User: How does a nanobody grip a site that mixes an exposed strand edge, patches of hydrocarbon and charges of both signs? The target is a head-tail adaptor protein from Methylocystaceae.

Target sequence: MRAGRLDRAIAIERLGAMDIDLDGVPLDTWTTLATVPAEVVQVAADEFLTGAGVSQSTTIIFRVRYLDGLQETDRVRFNGRAYGVTSLVELGRREGLEIRATTKAADALG

Starting nanobody: DVQLVESGGGLVQPGGSLRLSCAASESLANILIMAWYRQGPGEQRELVAVINLLGDTKYADSVKGRFTISRDNAKNMVYLLMSNLRPEDTAVYYCNRENKKPWGQGTQVTVSS

Predicted starting complex, target first:
């Protein structure tokens, strides 16, 4: 992974307080676990019809240095928007991580 | 797999202090969450403290104000500073990455007068 291509930043967020149920912290609160440099490899917007009209989802593929512990239930915050992780692919032997994440337009139109 | 080696345990009097150390086989800069757990005789392993890559920490109520988790990425070490130790803190202490295998052998802490 070339460090010079990691010229953007993303935050890794997880629902709940770091796997500790202490002091009655609500499990419906997103917690930032890390902010890391990232490359934006691809941005794709898809349109589809719903009962409420045309909806759009945006999928972004990020590349970061390898991170242990990232889960497909986590989300990525980038430029103020949250993207749900849909897949994680290790690059090389623990050298990097490719994160596919998307906003679900159906949830936004709700 | 990430290999973890705990050290620094021992016998200490009530009110005493110990610092536990955890060496990881992978760079800590690449691990989102590190934690300390403990297991007393006949008990289930329980979470004691966590630290994330931002340095945010959380503690079990039973140790809050007495224990401090920290990480030193330059030395690739995680620490648990234990102060004002009590007999109920007696346990085998383990570091881990969010309750994931493999576990280290742990380090025994015994608080006895």
């Amino acid at each position: 992974m070339r460090a010079g291509r990691l010229d953007r930043a993303i935050a890794i967020e997880r629902l709940g307080a770091m796997d500790i149920d202490l002091d009655g912290v609500p499990l419906d609160t997103w917690t930032t676990l890390a902010t890391v440099p990232a490359e934006v490899v691809q941005v794709a917007a898809d349109e589809f019809l719903t009962g409420a009209g045309v909806s759009q989802s945006t999928t972004i593929i990020f590349r970061v240095r390898y991170l242990d512990g990232l889960q497909e239930t986590d989300r990525v915050r980038f430029n103020g928007r949250a993207y749900g992780v849909t897949s994680l692919v290790e690059l090389g032997r623990r050298e990097g991580l490719e994160i596919r994440a998307t906003t679900k337009a159906a949830d936004a139109l709700g | 797999d990430v290999q973890l080696v705990e050290s620094g345990g021992g016998l200490v009097q009530p009110g005493g202090s110990l610092r536990l150390s955890c060496a990881a086989s992978e760079s800590l800069a690449n691990i989102l969450i590190m934690a300390w757990y403990r297991q007393g005789p006949g008990e289930q392993r329980e979470l004691v403290a966590v630290i994330n890559l931002l340095g945010d920490t959380k503690y079990a109520d039973s140790v809050k104000g007495r224990f401090t988790i920290s990480r030193d990425n330059a030395k690739n070490m995680v620490y648990l500073l234990m102060s004002n130790l009590r007999p109920e803190d007696t346990a085998v202490y383990y570091c881990n990455r969010e309750n994931k295998k493999p576990w280290g052998q742990g380090t025994q802490v015994t608080v006895s007068s």

Model: It has to pair backbone groups, cover greasy surfaces and find partners for the polar atoms it buries, all in one pose. Every structure and outcome here is computed by prediction, with no assay behind it. Numbering runs sequentially along each chain, without an antibody scheme, and the parent is the best design so far.

User: Binder Ile31, in CDR1, grazes target Asp68. Should I expect Ile31 to Thr to boost binding?

Model: No, expect about the same. Threonine packs against that aspartate and hydrogen-bonds to it, and binder Lys64 gains a salt bridge to target Asp21. These bonds may only repay the cost of displacing water. The parent stays.

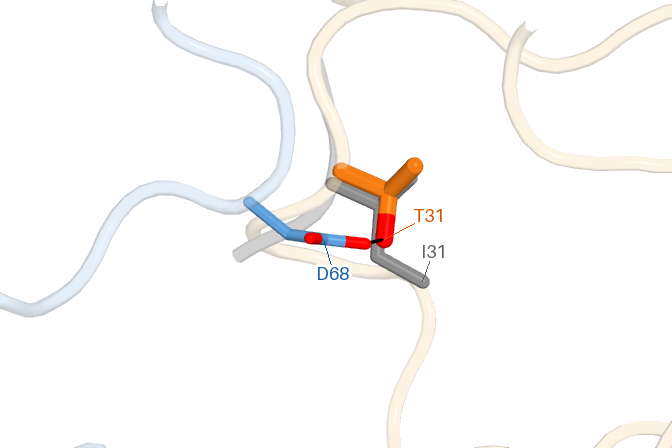
Ile31 to Thr beside target Asp68, with the old side chain gray, the new one orange and the target's residues blue. Only one of the repeated predictions is pictured each time, with dashes for its possible hydrogen bonds; the text goes by what most predictions agree on, which may be fewer bonds.

User: Binder Asp56, in CDR2, brushes target Met18 and Thr32. Would the Asp56 to Ile variant be a stronger or a weaker candidate?

Model: Neither; it is predicted to be equivalent. Isoleucine only skims target Thr32, probably burying too little to matter. Asp56 remains.

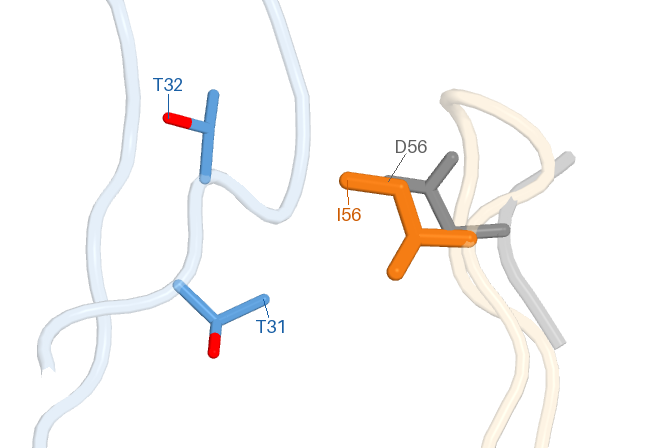
Asp56 to Ile near target Thr31 and Thr32.

User: Binder Asn30 in CDR1 pairs backbones with target Asp68. Binder Leu53 in CDR2 does so with target Leu33 and rests on target Ala34. Is it true that Asn30 to Pro with Leu53 to Lys would leave binding unaffected?

Model: No, predicted binding drops steeply, and no reliable pose emerges. Proline lacks a backbone NH and restricts the loop, while lysine brings charge to a nonpolar contact. Either could be responsible, and neither is kept.

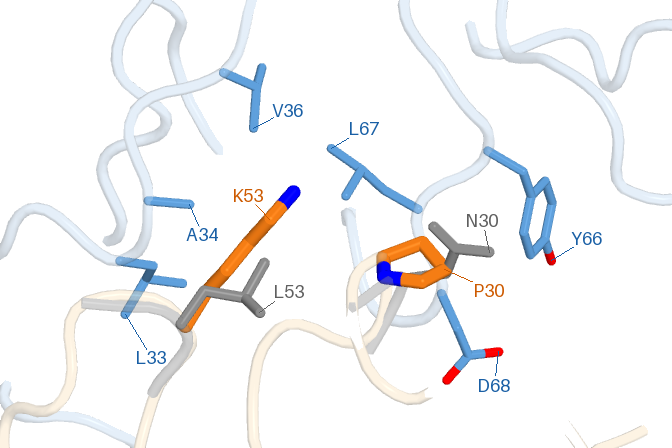
Asn30 to Pro and Leu53 to Lys, overlaid on the parent's pose, with target Leu33, Ala34 and Asp68.

User: Binder Arg97, in CDR3, lies against target Asp68 and forms a salt bridge with it. Does Arg97 to Ile compromise recognition?

Model: Yes, predicted recognition suffers badly, leaving no trustworthy pose. Isoleucine has neither the reach nor the charge to partner the carboxylate, which suggests that this pairing helps anchor the complex. Arg97 stays.

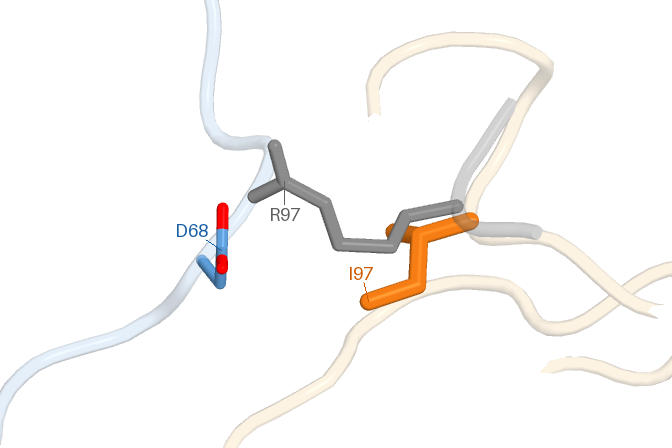
Arg97 to Ile with target Asp68.

User: Binder Leu32, in CDR1, nestles against target Leu33, Gly69 and Leu70 and pairs backbones with target Asp68. Would you expect Leu32 to Tyr to loosen the hold?

Model: Yes, the predicted hold loosens greatly, and the binder cannot be placed with confidence. A rigid ring tipped with a hydroxyl is probably too bulky and polar for this niche. The parent keeps leucine.

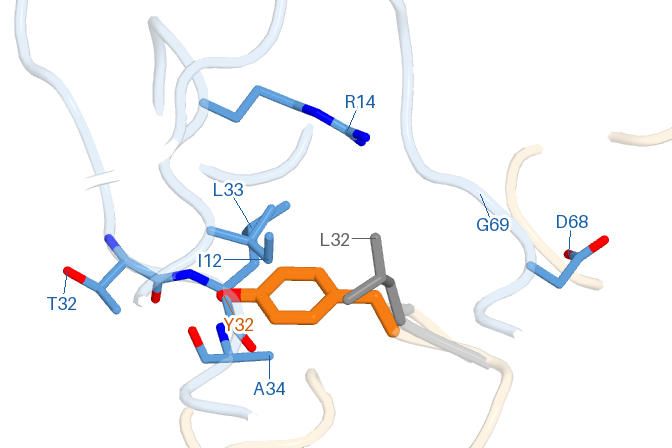
Leu32 to Tyr, overlaid on the parent's pose, among target residues including Leu33, Asp68 and Gly69.

User: Binder Leu54, in CDR2, lies along target strand residues Thr32, Leu33 and Ala34. What does Leu54 to Glu do to affinity?

Model: It raises the predicted affinity. Glutamate retains that packing, adds a backbone hydrogen bond with target Leu33, and hydrogen-bonds to both the backbone and side chain of target Thr35. Its methylenes seem to stand in for leucine while its carboxylate finds polar partners. This design becomes the parent.

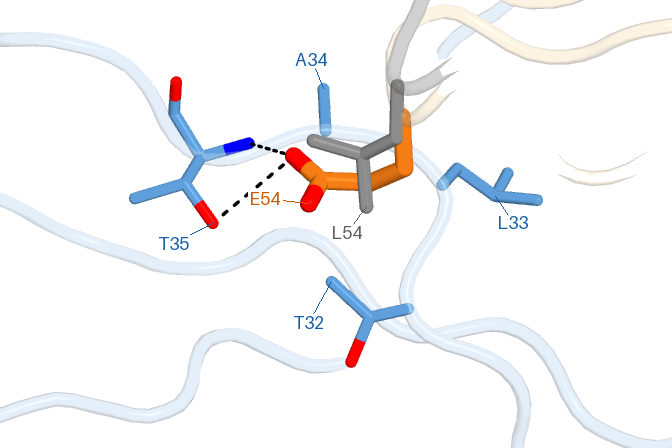
Leu54 to Glu along target Thr32, Leu33, Ala34 and Thr35.

User: Binder Glu54 now bonds to target Thr35, and binder Arg97 still pairs with target Asp68, though close to target Arg94. Should I expect Glu54 to Arg with Arg97 to Leu to boost binding?

Model: No, expect a large decline, with no dependable pose. The changes replace a hydrogen-bond acceptor with a donor and remove a salt bridge. Losing Arg97 was damaging alone, so the cost of Arg54 is unknown. Both are discarded.

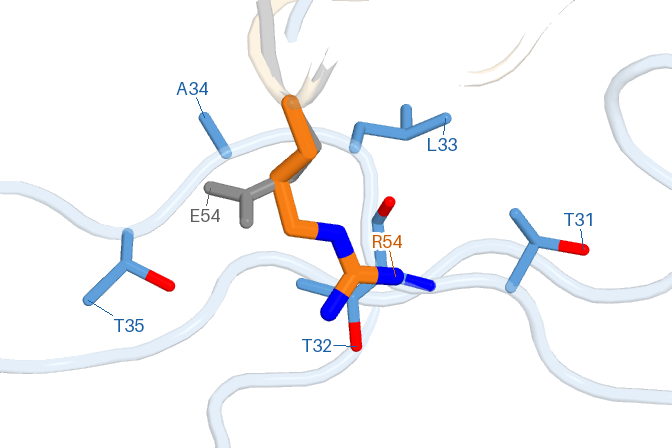
Glu54 to Arg, overlaid on the parent's pose, beside target Thr31 through Thr35.

User: Binder Asn30 meets target Asp68 through the backbone, and binder Arg97 meets it through charge. Would Asn30 to His with Arg97 to Met make a stronger or a weaker candidate?

Model: Weaker, the prediction suggests. His30 preserves the backbone pairing and adds a hydrogen bond to the backbone of target Tyr66. Binder Leu32 gains contact with target Asp68, but Met97 hardly reaches it. The missing salt bridge is the likelier cause, though the changes are not separated. The parent stands.

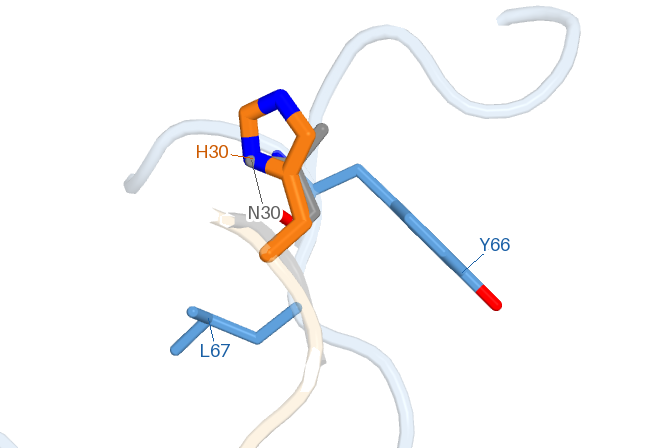
Asn30 to His near target Tyr66 and Leu67.

User: In this parent, binder Asp56 lightly contacts target Met18, Thr31 and Thr32. Is it true that Asp56 to Asn would leave binding unaffected?

Model: Yes, predicted binding is essentially unaffected, although the amide hydrogen-bonds to the backbone of target Thr32. With acid, amide and hydrocarbon all faring alike, this position looks peripheral. The change is not kept.

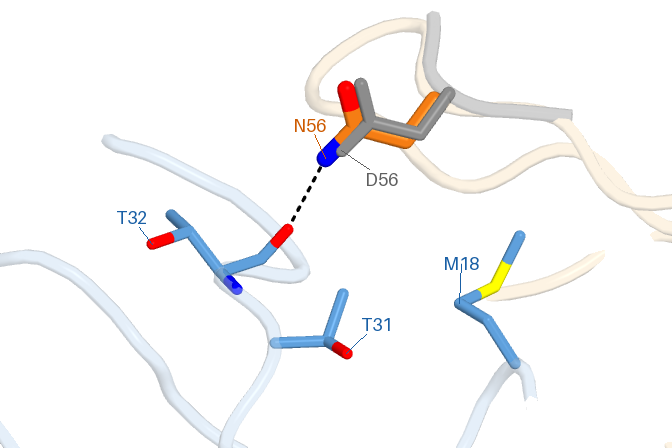
Asp56 to Asn near target Met18, Thr31 and Thr32.

User: Binder Leu53 sits on target Ala34 and pairs backbones with target Leu33. Does Leu53 to Phe compromise recognition?

Model: Yes, modelled recognition is compromised. Phenylalanine keeps both contacts and reaches target Val36, while binder Leu32 picks up target Leu67. However, binder Glu54 loses its packing against target Thr32 and its hydrogen bond to the side chain of target Thr35. The ring apparently gains surface by displacing its neighbor, so Leu53 remains.

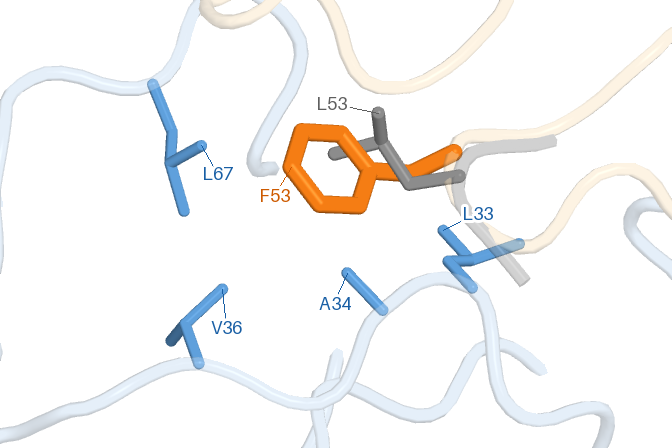
Leu53 to Phe with target Leu33, Ala34, Val36 and Leu67.

User: Binder Ile33 in CDR1 touches target Leu33. Binder Asn52 in CDR2 contacts target Met18 and Leu33 and bonds to the backbone of target Thr32. Binder Lys100 in CDR3 pairs with target Asp68. Would you expect Ile33 to Val, Asn52 to Leu and Lys100 to Arg together to loosen the hold?

Model: No, they are predicted to tighten it. Val33 only grazes target Arg14 and Leu33, Leu52 keeps the packing without the hydrogen bond, and Arg100 keeps the salt bridge. Binder Leu32 spreads onto target Leu67 and Asp68, while binder Arg97 packs less but remains paired. Leucine plausibly suits its greasy neighbors better than asparagine, but no single change can claim the credit. All three enter the parent.

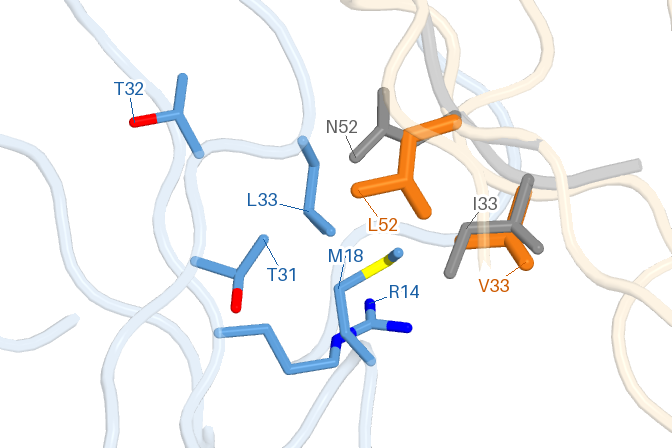
Asn52 to Leu and Ile33 to Val near target Arg14, Met18 and Leu33.

User: Binder Val33 has just those faint contacts with target Arg14 and Leu33. What does Val33 to Glu do to affinity?

Model: It lowers the predicted affinity, despite a new salt bridge to target Arg14. Binder Glu98 gains contact with target Gly69, and binder Leu32 loses its packing against target Asp68. Stripping water from a carboxylate beside a nonpolar patch may cost more than the ion pair returns. Val33 stays.

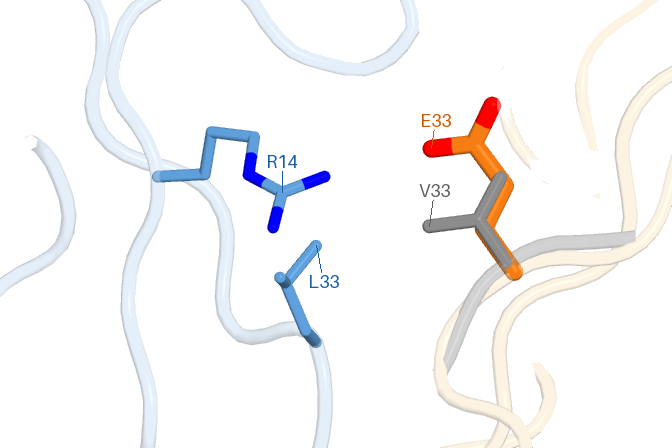
Val33 to Glu with target Arg14 and Leu33.

User: Binder Asn99, in CDR3, makes no consistent contact with the target. Should I expect Asn99 to Ser to boost binding?

Model: No, expect no change. Serine finds no lasting partner either, which probably explains the tie. The parent stays.

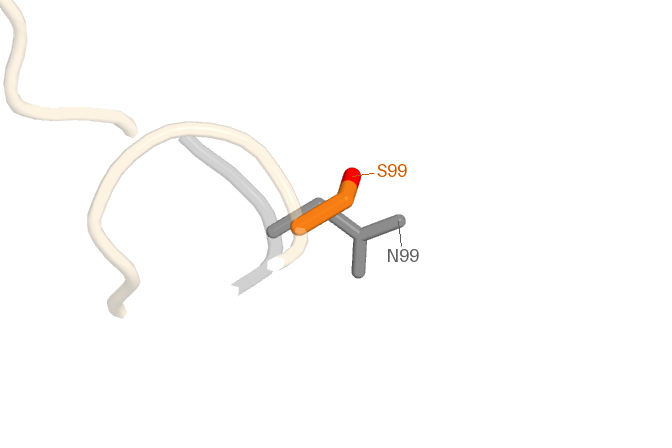
Asn99 to Ser, with no target residue close enough to draw.

User: Binder Val50 in CDR2 touches target Ile20, while binder Arg97 and Glu98 in CDR3 form salt bridges with target Asp68 and Arg14, respectively. Would Val50 to Gly, Arg97 to Lys and Glu98 to Trp together make a stronger or a weaker candidate?

Model: Much weaker, by prediction. Lys97 keeps its salt bridge, but binder Arg100 loses its own to target Asp68. Trp98 trades its ion pair for packing against target Met18, which Gly50 scarcely touches. A cavity at position 50 or crowding by tryptophan could contribute, but the blame cannot be divided. None is retained.

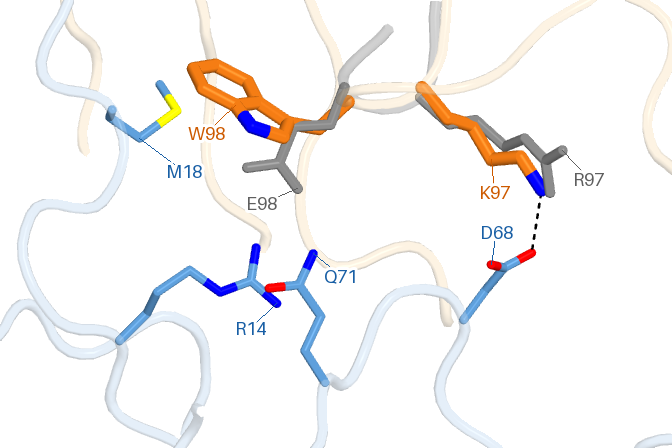
Arg97 to Lys and Glu98 to Trp with target Arg14, Met18, Asp68 and Gln71.

User: In CDR2, binder Lys58 lies across target Met18 and Ile20, and binder Tyr59 brushes that same isoleucine. Is it true that Lys58 to Val with Tyr59 to Val would leave binding unaffected?

Model: No, predicted binding rises. Both valines keep their predecessors' contacts, and binder Val33 settles against target Leu33. Valine may cover the greasy loop without lysine's charge and flexibility, though the contacts explain little and either change could matter. The pair joins the parent.

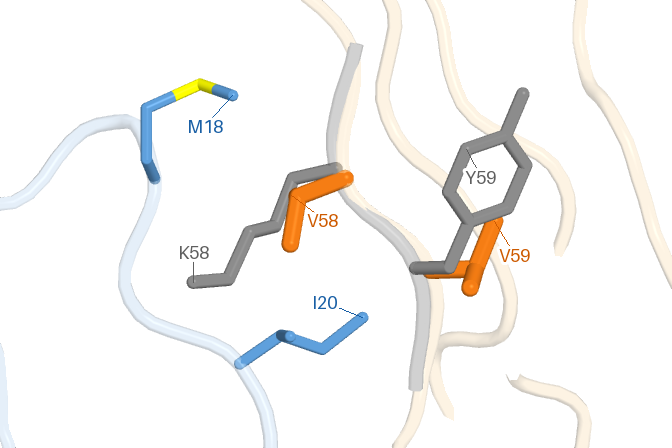
Lys58 to Val and Tyr59 to Val beside target Met18 and Ile20.

User: Binder Ile31 skims target Asp68, binder Leu32 contacts target Leu33 and Leu67 through Leu70, and binder Leu52 covers target Met18 and Leu33. Does combining Ile31 to Ala, Leu32 to Ala and Leu52 to Met compromise recognition?

Model: Yes, severely in the prediction, which yields no convincing pose. Shrinking the well-surrounded Leu32 is a plausible cause, but the other changes may share responsibility. The parent is unchanged.

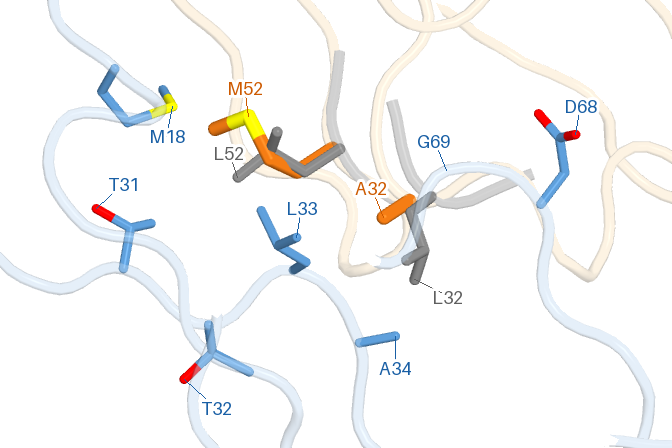
Leu32 to Ala and Leu52 to Met, overlaid on the parent's pose, near target Met18, Leu33, Asp68 and Gly69.

User: Binder Glu98 forms a salt bridge with target Arg14. Would you expect Glu98 to Leu to loosen the hold?

Model: No, the predicted hold is about the same. Leucine only brushes the arginine, and binder Val33 slips off target Leu33. This salt bridge seems dispensable, perhaps because water competes well for both charges. Glu98 stays.

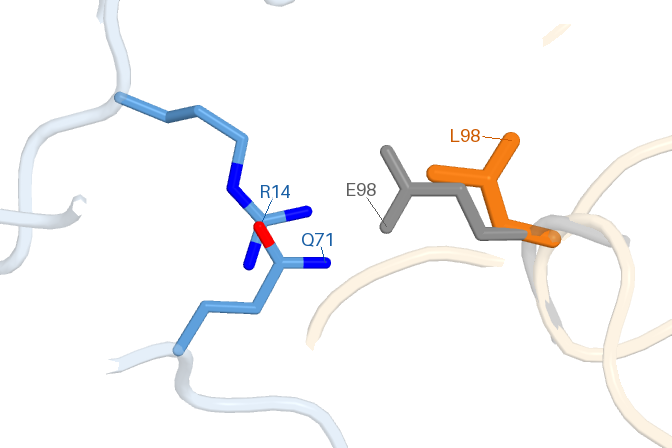
Glu98 to Leu near target Arg14 and Gln71.

User: Which design comes out best overall?

Model: The one carrying Ile33 to Val, Asn52 to Leu, Leu54 to Glu, Lys58 to Val, Tyr59 to Val and Lys100 to Arg. It is predicted to bind far better than the starting nanobody, with a confidently modelled interface.

Final sequence: DVQLVESGGGLVQPGGSLRLSCAASESLANILVMAWYRQGPGEQRELVAVILLEGDTVVADSVKGRFTISRDNAKNMVYLLMSNLRPEDTAVYYCNRENRKPWGQGTQVTVSS

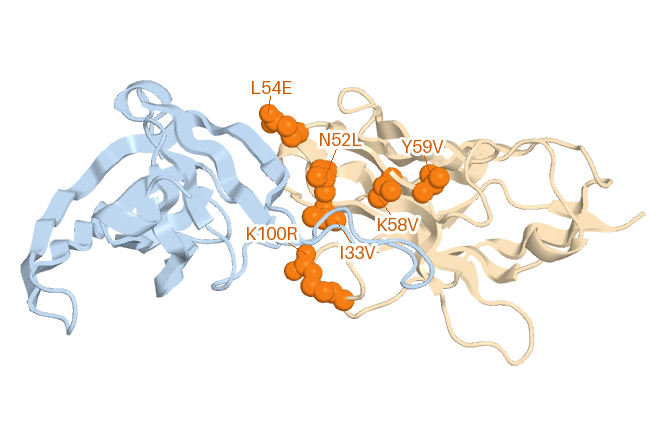
The final complex, with the target pale blue, the binder pale orange and side chains that differ from the start as orange spheres.

User: So what does this target want from a binder?

Model: The predictions favor a binder that engages both the loop around target Asp68 and the strand around target Leu33. At the loop, that means backbone pairing from binder positions 30 and 32, a snug leucine at 32, and positive charge at 97, with Arg100 alongside. At the strand, it means leucine at binder position 53 and a glutamate at 54 that reaches target Thr35. Modest aliphatic side chains at binder positions 33, 52 and 58 appear to suit target Leu33, Met18 and Ile20, although those changes arrived in groups.

Binder positions 31, 56, 98 and 99 tolerate the single changes tried. The predictions argue against aromatic rings at 32 or 53, an acid at 33 and a hydrocarbon at 97. An added hydrogen bond or salt bridge appears worthwhile only when it repays the water it displaces and leaves neighboring contacts intact.